# Substitutions in a minibinder against a Knr4/Smi1-like protein

The target was a Knr4/Smi1-like domain-containing protein from Gammaproteobacteria.

Target sequence: MTTTTFSDIGSQLSKSDLAEIEKRLGFQLPDTLKVFYLQTNGGTPEPDHWIGDDDFEPIYVSGFLKMKDTSPGESSLEDTYQNGISKGFIPTHLLPFALDWGNNYICIDMTGKVFFLATDSWHDDLSMEDNVKKNTRLLCNTLDEFIDSLVSEDEAYG

Starting binder sequence: DMTMDEVFELLRRVRRRLREGADPDEVIREVERLLEEERDPEVRERLEYLLKYIERYRDRLRRQ

This is the structural model for those sequences.
């Protein structure tokens, strides 16, 4: 059993930090996401690949988004969501919390399910609903399952 | 020097070209030329992973 660890973790968050973010976003974050972020404010996972049971390409998880304070050149989780809504790349019910190596979104819904949203295949001439239907894939039923299922690059491509 | 936005657009373009039947070896050479000139460590990391992606794609085609 592989234990996923995180490096380059953001500043420690408080419950009041999360409440401020929820107020800014206008909804409550999923409980499983809050539990994780109180312990680990984003960062780079090791191992860092997700694989499915089909011919779906392995996902290289480049990082979990940080909340509140970020490094230069990085967008926070809350900014990423708001920008994605503003640009029409994210449906309101999916909250990105991680990115792949091509800046596609790894999202969590309000029930805690984890989805991959392929924004690099987005068609500007399709509706949001059609783009989401075409470009969204369920990865795991829970955040913990997603994190615990990560494998190394060699394992994903072995 | 490439920006990260330009890197992400390159990734998108490469994936599309490969699906459309572009010669993977030609695409590899294009990315190698970019990598020779690039100094930003983050950009270099993404370009190096992109090279591996193209090589893996080529290997899958040869097995079909």
């Amino acid at each position: 059993m592989t234990t996923t660890t995180f490096s380059d973790i953001g500043s420690q968050l408080s419950k009041s930090d999360l409440a401020e973010i929820e107020k800014r976003l206008g909804f409550q974050l999923p409980d499983t996401l809050k539990v994780f972020y109180l312990q680990t404010n984003g960062g780079t996972p090791e191992p860092d690949h997700w694989i499915g049971d089909d011919d779906f390409e392995p996902i290289y998880v480049s990082g979990f988004l940080k909340m509140k304070d970020t490094s230069p050149g990085e967008s926070s989780l809350e900014d990423t969501y708001q920008n994605g809504i503003s640009k029409g790349f994210i449906p309101t019910h999916l909250l990105p919390f991680a990115l792949d190596w091509g800046n596609n979104y790894i999202c969590i819904d309000m029930t805690g399910k984890v989805f991959f949203l392929a924004t690099d295949s987005w068609h500007d001439d399709l509706s949001m609903e059609d783009n989401v239907k075409k470009n969204t894939r369920l990865l795991c039923n829970t955040l913990d399952e997603f994190i615990d299922s990560l494998v190394s690059e060699d394992e994903a491509y072995g | 020097d490439m920006t990260m936005d330009e890197v992400f657009e390159l990734l998108r373009r490469v994936r599309r070209r490969l699906r459309e039947g572009a010669d993977p070896d030609e695409v590899i050479r294009e990315v190698e030329r970019l990598l020779e000139e690039e100094r930003d460590p983050e950009v270099r990391e993404r370009l190096e992973y992109l090279l591996k992606y193209i090589e893996r794609y080529r290997d899958r085609l040869r097995r079909q």

All structures and all effects on binding described here were estimated by computation, not measured.

## Trial 1: L11E

Leu11, in the binder's first helix, lay against target Trp101 and was replaced with glutamate. Predicted binding was greatly reduced, and the starting design remained the running best. The variant could not be placed reliably on the target, probably because a charged carboxylate is a poor substitute for a hydrophobic group beside an indole ring.

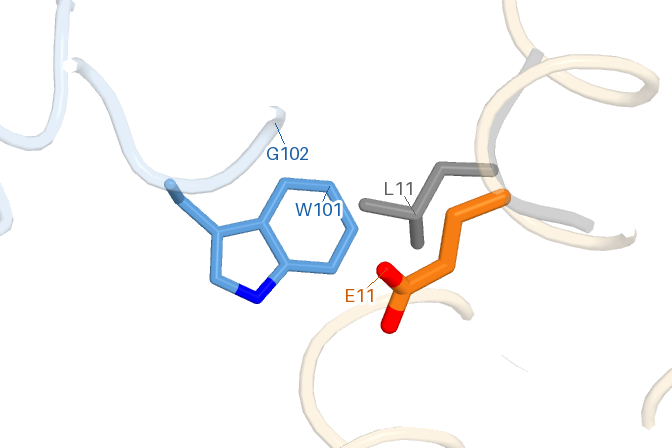
L11E near target Trp101 and Gly102, with the old side chain in gray, the new one in orange and target residues in blue. These views use one predicted model apiece and draw its polar contacts as dashes; the text counts only contacts that most of the models share.

## Trial 2: F8L

Leucine replaced binder Phe8, a first-helix residue resting on target Gly102 and Asn103. The substitution was expected to hurt binding and was dropped. Leu8 still touched Gly102 but no longer Asn103, suggesting that a flat ring covered this patch better.

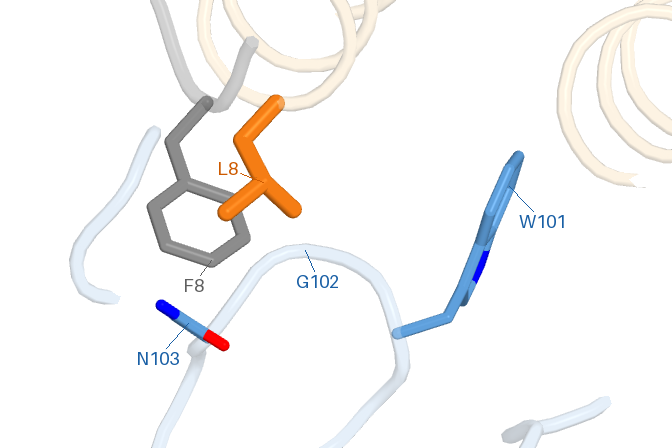
F8L beside target Trp101, Gly102 and Asn103.

## Trial 3: L11F

Binder Leu11, next to target Trp101, became phenylalanine. This was predicted to diminish binding sharply, so leucine stayed. Phe11 reached target Trp101 and Gly102, but the binder shifted. Its Phe8 moved from Gly102 and Asn103 to Trp101, its Tyr53 lost Trp101, and its Arg46 gained packing and a hydrogen bond with target Tyr60. The ring may have been too bulky for the original arrangement.

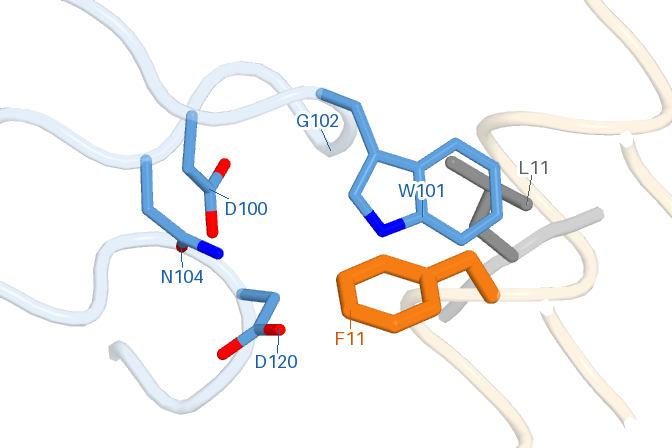
L11F among target Asp100, Trp101, Gly102, Asn104 and Asp120.

## Trial 4: R12H and Y49A

Histidine replaced binder Arg12, which touched target Asp120, and alanine replaced Tyr49 in the binder's third helix. That tyrosine had contacted target His49, Tyr60, Trp101 and Glu153, with a hydrogen bond to His49. Predicted binding fell steeply, and neither substitution was kept. No dependable bound structure emerged. Removing such a well-connected ring was a plausible cause, although the two effects were not separated.

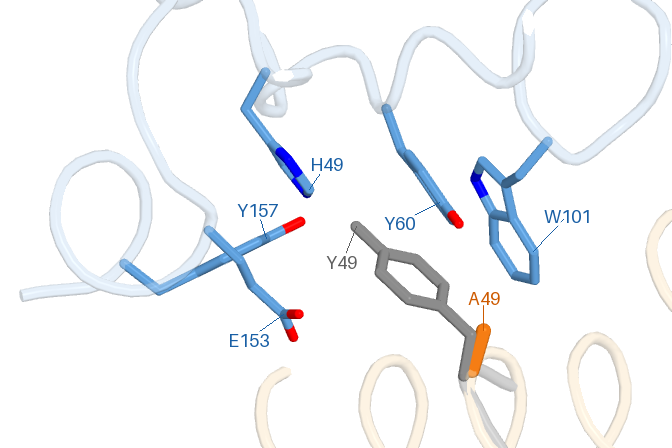
Y49A laid onto the earlier design's pose, with target His49, Tyr60, Trp101, Glu153 and Tyr157.

## Trial 5: Y53L

Binder Tyr53, in the third helix, leaned on target Glu57 and Trp101 and hydrogen-bonded to the glutamate. Changing it to leucine was expected to hurt binding badly, and the running best stood. The variant's position on the target was uncertain. Leucine has neither a hydroxyl nor an aromatic face, and either loss could have mattered.

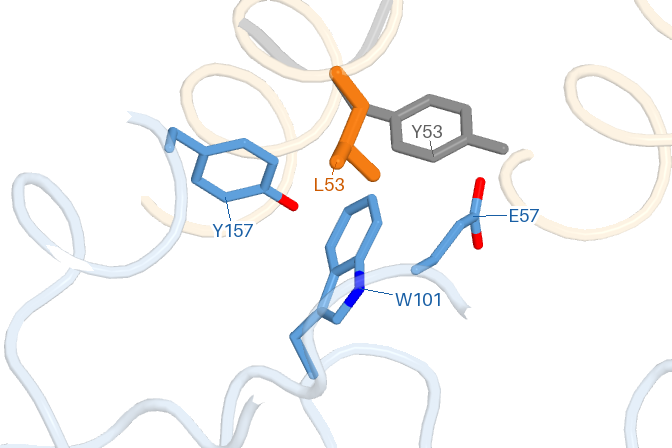
Y53L laid onto the earlier design's pose, with target Glu57, Trp101 and Tyr157.

## Trial 6: R15K and K52R

In the binder's first helix, Arg15, salt-bridged to target Asp120, became lysine. In its third, Lys52, salt-bridged to target Glu153, became arginine. Predicted binding improved, and both substitutions entered the running best. Lys15 paired with target Glu57, while Arg52 kept the Glu153 bridge and also packed against that residue. Both retained their positive charge while changing reach and shape, and either or both may have supplied the gain.

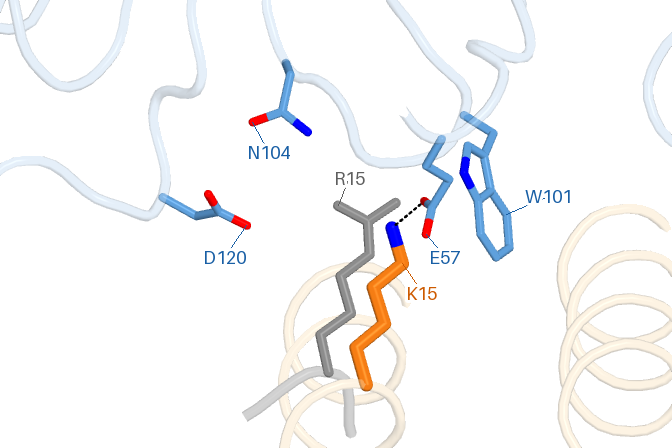
R15K with target Glu57, Trp101, Asn104 and Asp120.

## Trial 7: K15T

Threonine took the place of binder Lys15, the salt-bridge partner of target Glu57. A large drop in predicted binding followed, so lysine was retained. Thr15 made no persistent contact with the target, presumably because it lacked the length and charge to engage the nearby acids.

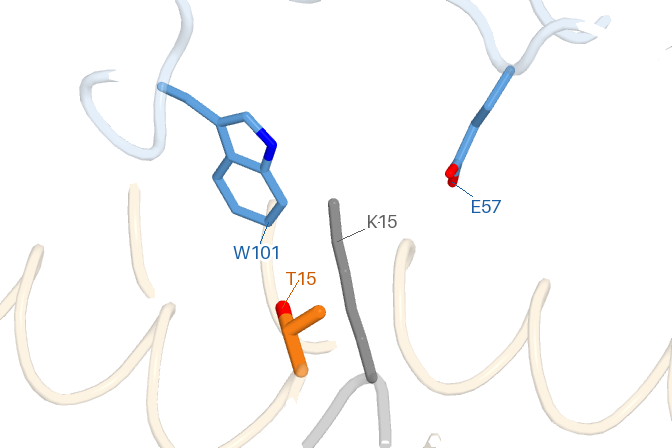
K15T with target Glu57 and Trp101.

## Trial 8: L11K and R52Y

Binder Leu11, on target Trp101, became lysine, while binder Arg52, paired with target Glu153, became tyrosine. Together they were predicted to diminish binding severely and were discarded. The complex could not be modelled with confidence. A charge at a hydrophobic contact and the loss of a salt bridge were both possible causes.

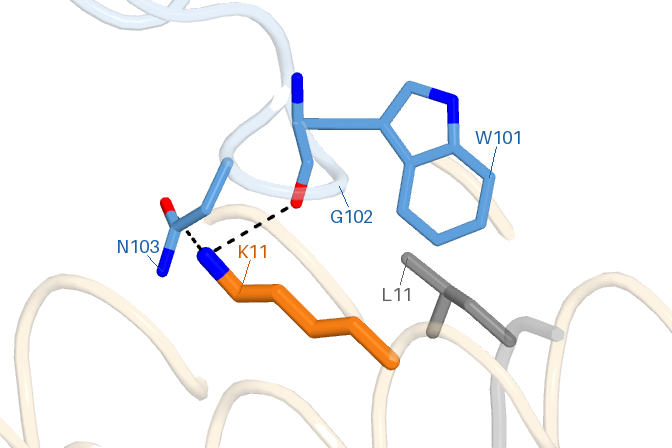
L11K near target Trp101, Gly102 and Asn103.

## Trial 9: R56V

Arg56, in the binder's third helix, formed a salt bridge with target Glu153 and touched target Tyr157. With valine there, predicted binding was much reduced, and arginine stayed. Val56 preserved the Tyr157 contact but lost the bridge, which suggested that the charge pairing was an important part of this position's contribution.

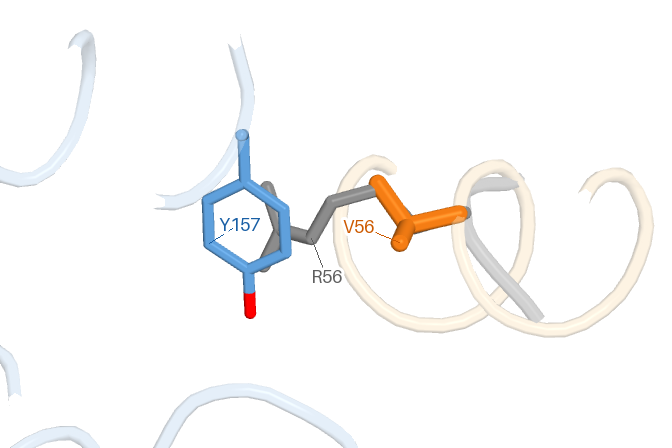
R56V beside target Tyr157, with the old binder laid onto the new pose.

## Trial 10: L11Y

Tyrosine was substituted for binder Leu11 at its contact with target Trp101. The change was expected to hurt binding greatly and was not adopted. Tyr11 still met Trp101, but binder Tyr49 lost that contact, and binder Arg46 lost a hydrogen bond to the tryptophan's backbone. Binder Phe8 traded target Gly102 for Trp101, while binder Arg12 picked up Gly102. As with phenylalanine, a large ring here seemed to disturb its neighbours.

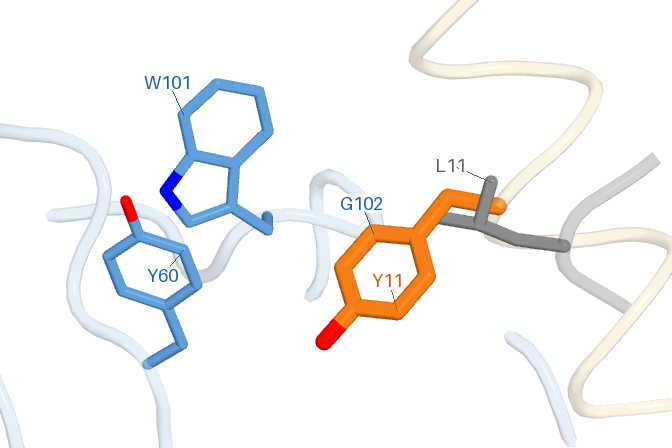
L11Y with target Tyr60, Trp101 and Gly102.

## Trial 11: R52N

Binder Arg52, which lay against target Glu153 and formed a salt bridge with it, became asparagine. Predicted binding dropped sharply, leaving the running best as it was. Asn52 only grazed Glu153, and an added bridge from binder Lys15 to target Asp120 did not compensate. Position 52 appeared to need a long, positively charged side chain.

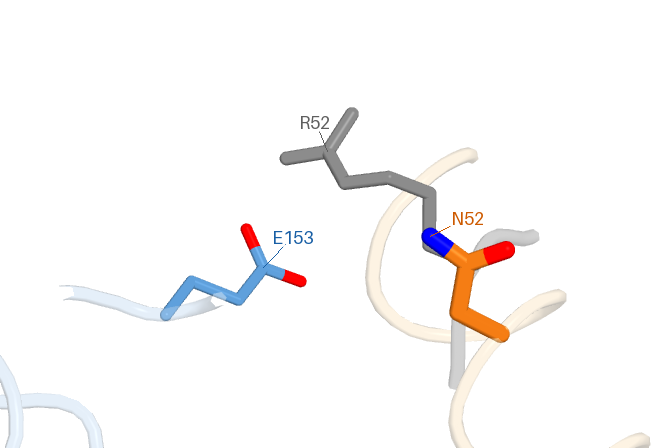
R52N beside target Glu153.

## Trial 12: F8K

Lysine replaced binder Phe8 over target Gly102 and Asn103. This substitution was predicted to diminish binding greatly and was set aside. Lys8 touched only Asn103, and binder Tyr53 stopped packing against target Glu57. A flexible, charged chain probably could not cover the surface as the ring had.

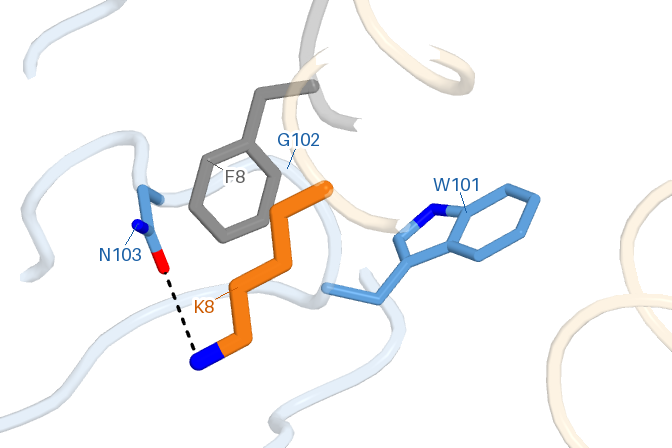
F8K with target Trp101, Gly102 and Asn103.

## Trial 13: F8Y

Binder Phe8, in contact with target Gly102 and Asn103, became tyrosine. The added hydroxyl was predicted to boost binding, and Tyr8 joined Lys15 and Arg52 in the running best. The ring kept both contacts, and elsewhere binder Glu45 gained a hydrogen bond to target Tyr60. That bond may have contributed, but the contacts of Tyr8 itself did not explain the gain.

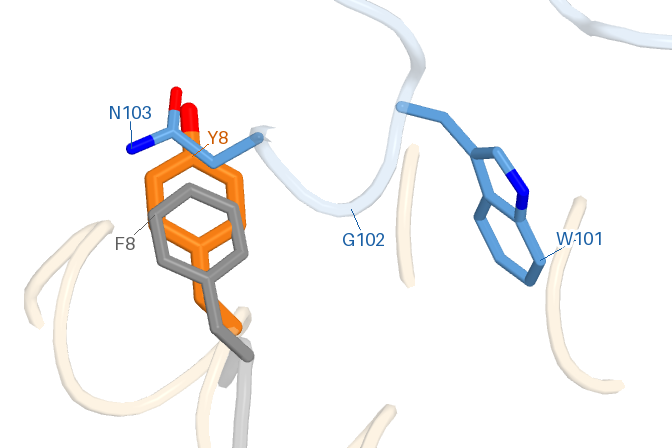
F8Y with target Trp101, Gly102 and Asn103.

## Trial 14: Y8Q and Y49Q

Two binder tyrosines became glutamine: Tyr8, which covered target Gly102 and Asn103, and Tyr49, which contacted target His49, Tyr60, Trp101 and Glu153. Predicted binding was severely reduced, so both tyrosines were retained. No trustworthy placement was found for the variant. Glutamine can form hydrogen bonds but likely could not replace the ring packing, though the share of each substitution was unknown.

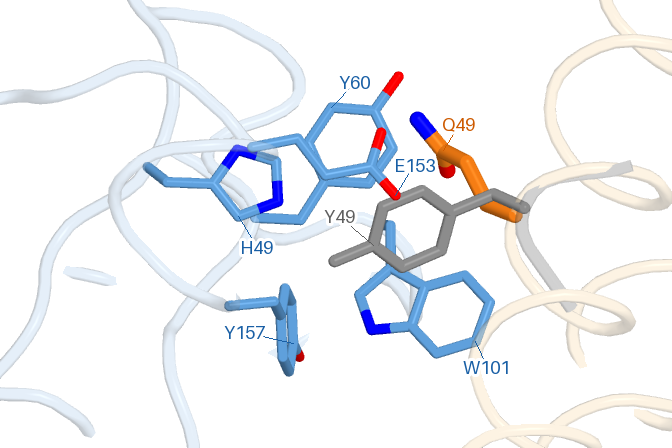
Y49Q laid onto the earlier design's pose, with target His49, Tyr60, Trp101, Glu153 and Tyr157.

## Trial 15: Y8H

Histidine was tried in place of binder Tyr8, on target Gly102 and Asn103. It was expected to hurt binding and was not carried forward. His8 held both contacts and added a hydrogen bond to Asn103, but the bond between binder Glu45 and target Tyr60 disappeared. The new polar contact apparently did not offset that loss or the smaller ring.

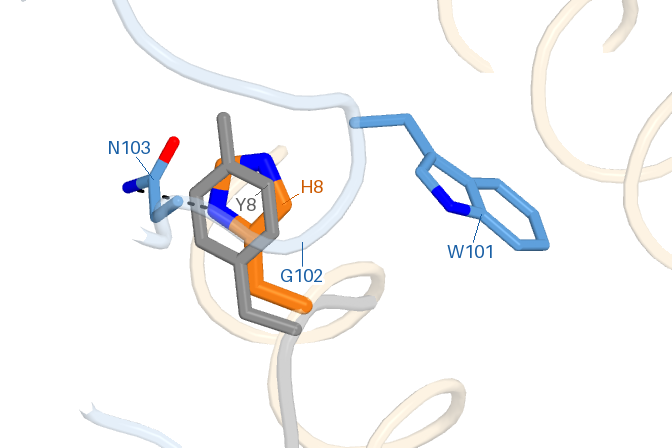
Y8H with target Trp101, Gly102 and Asn103.

## Trial 16: L11V and Y53N

Valine replaced binder Leu11, and asparagine replaced binder Tyr53. Both old residues had touched target Trp101, and Tyr53 had also packed and hydrogen-bonded with target Glu57. The pair was predicted to diminish binding steeply and was rejected. The bound arrangement was left uncertain. Losing Tyr53 might have been enough, given the Y53L result, so valine could not be judged separately.

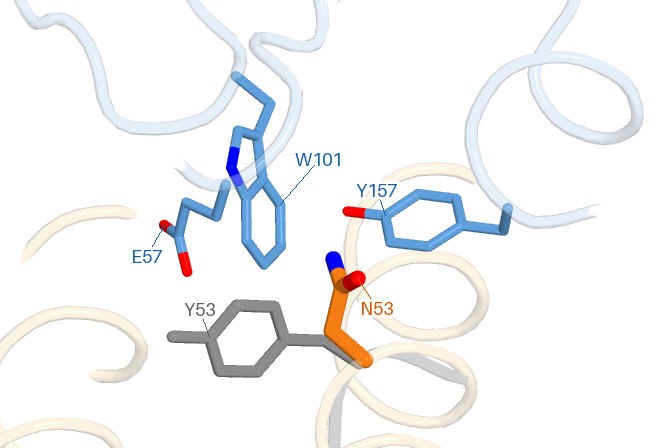
Y53N laid onto the earlier design's pose, with target Glu57, Trp101 and Tyr157.

## Trial 17: L11I

Binder Leu11, against target Trp101, was exchanged for its isomer isoleucine. This was expected to help binding, and the variant became the running best. Ile11 kept the Trp101 contact and also reached target Gly102. Branching closer to the backbone probably gave a snugger hydrophobic fit without the bulk of a ring.

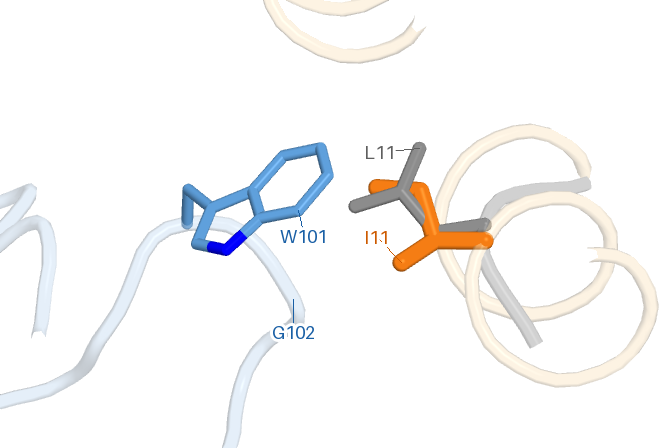
L11I beside target Trp101 and Gly102.

## Trial 18: Y8N

Binder Tyr8, spanning target Gly102 and Asn103, became asparagine. Predicted binding was reduced, and tyrosine stayed. Asn8 touched and hydrogen-bonded to Asn103 but left Gly102. Binder Arg12 settled against Gly102 and bonded to the backbone of target Gly102 and Thr119, while binder Glu45 and Arg46 lost their hydrogen bonds to target Tyr60 and Trp101, respectively. Again, new polar contacts seemed insufficient to replace tyrosine.

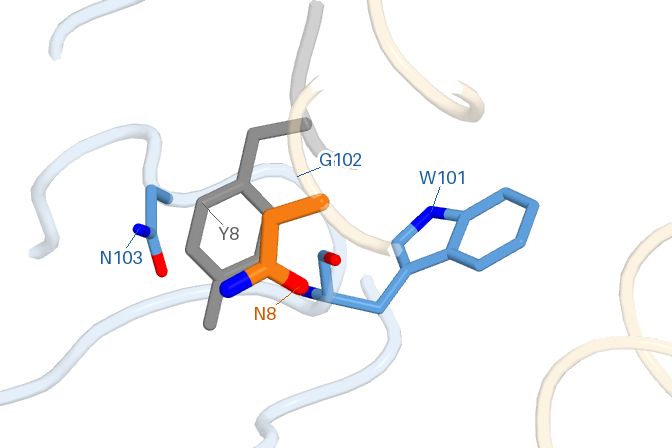
Y8N with target Trp101, Gly102 and Asn103.

## The design with F8Y, L11I, R15K and K52R

The best design overall carried these four substitutions. Its predicted binding was greatly improved over the start, and its interface was modelled with confidence.

Final binder sequence: DMTMDEVYELIRRVKRRLREGADPDEVIREVERLLEEERDPEVRERLEYLLRYIERYRDRLRRQ

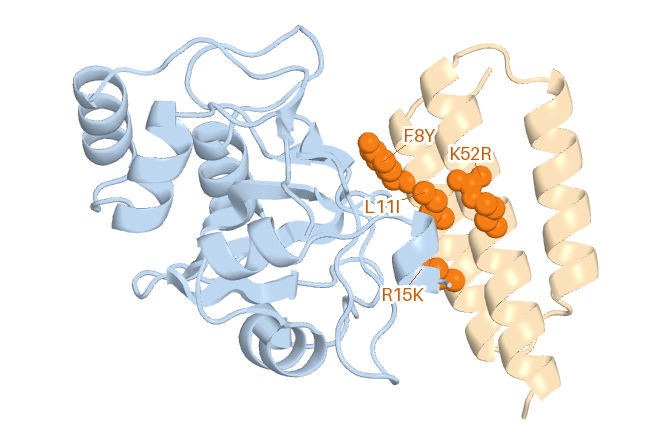
The whole final complex, with the target in pale blue, the binder in pale orange and side chains that differ from the start as orange spheres.

The predictions favoured a binder whose first and third helices surrounded target Trp101, using Ile11, Arg46, Tyr49, Leu50 and Tyr53. Binder position 11 did best with a medium-sized aliphatic side chain, isoleucine ahead of leucine. Position 8 favoured a broad aromatic ring over target Gly102 and Asn103, tyrosine ahead of phenylalanine. Binder Tyr49 and Tyr53 combined ring packing with hydrogen bonds to target His49 and Glu57, respectively, although Tyr49 was only ever changed alongside another residue.

Around this core, the predictions favoured long, positive side chains facing the target's acids. In the final model, binder Lys15 bridged to both Glu57 and Asp120 of the target, and binder Arg52 and Arg56 shared target Glu153.

The changes to avoid, by these predictions, were charges or large rings at binder position 11, aliphatic, charged or smaller polar residues at position 8, removal of the rings at 49 and 53, and short neutral side chains at 15, 52 or 56.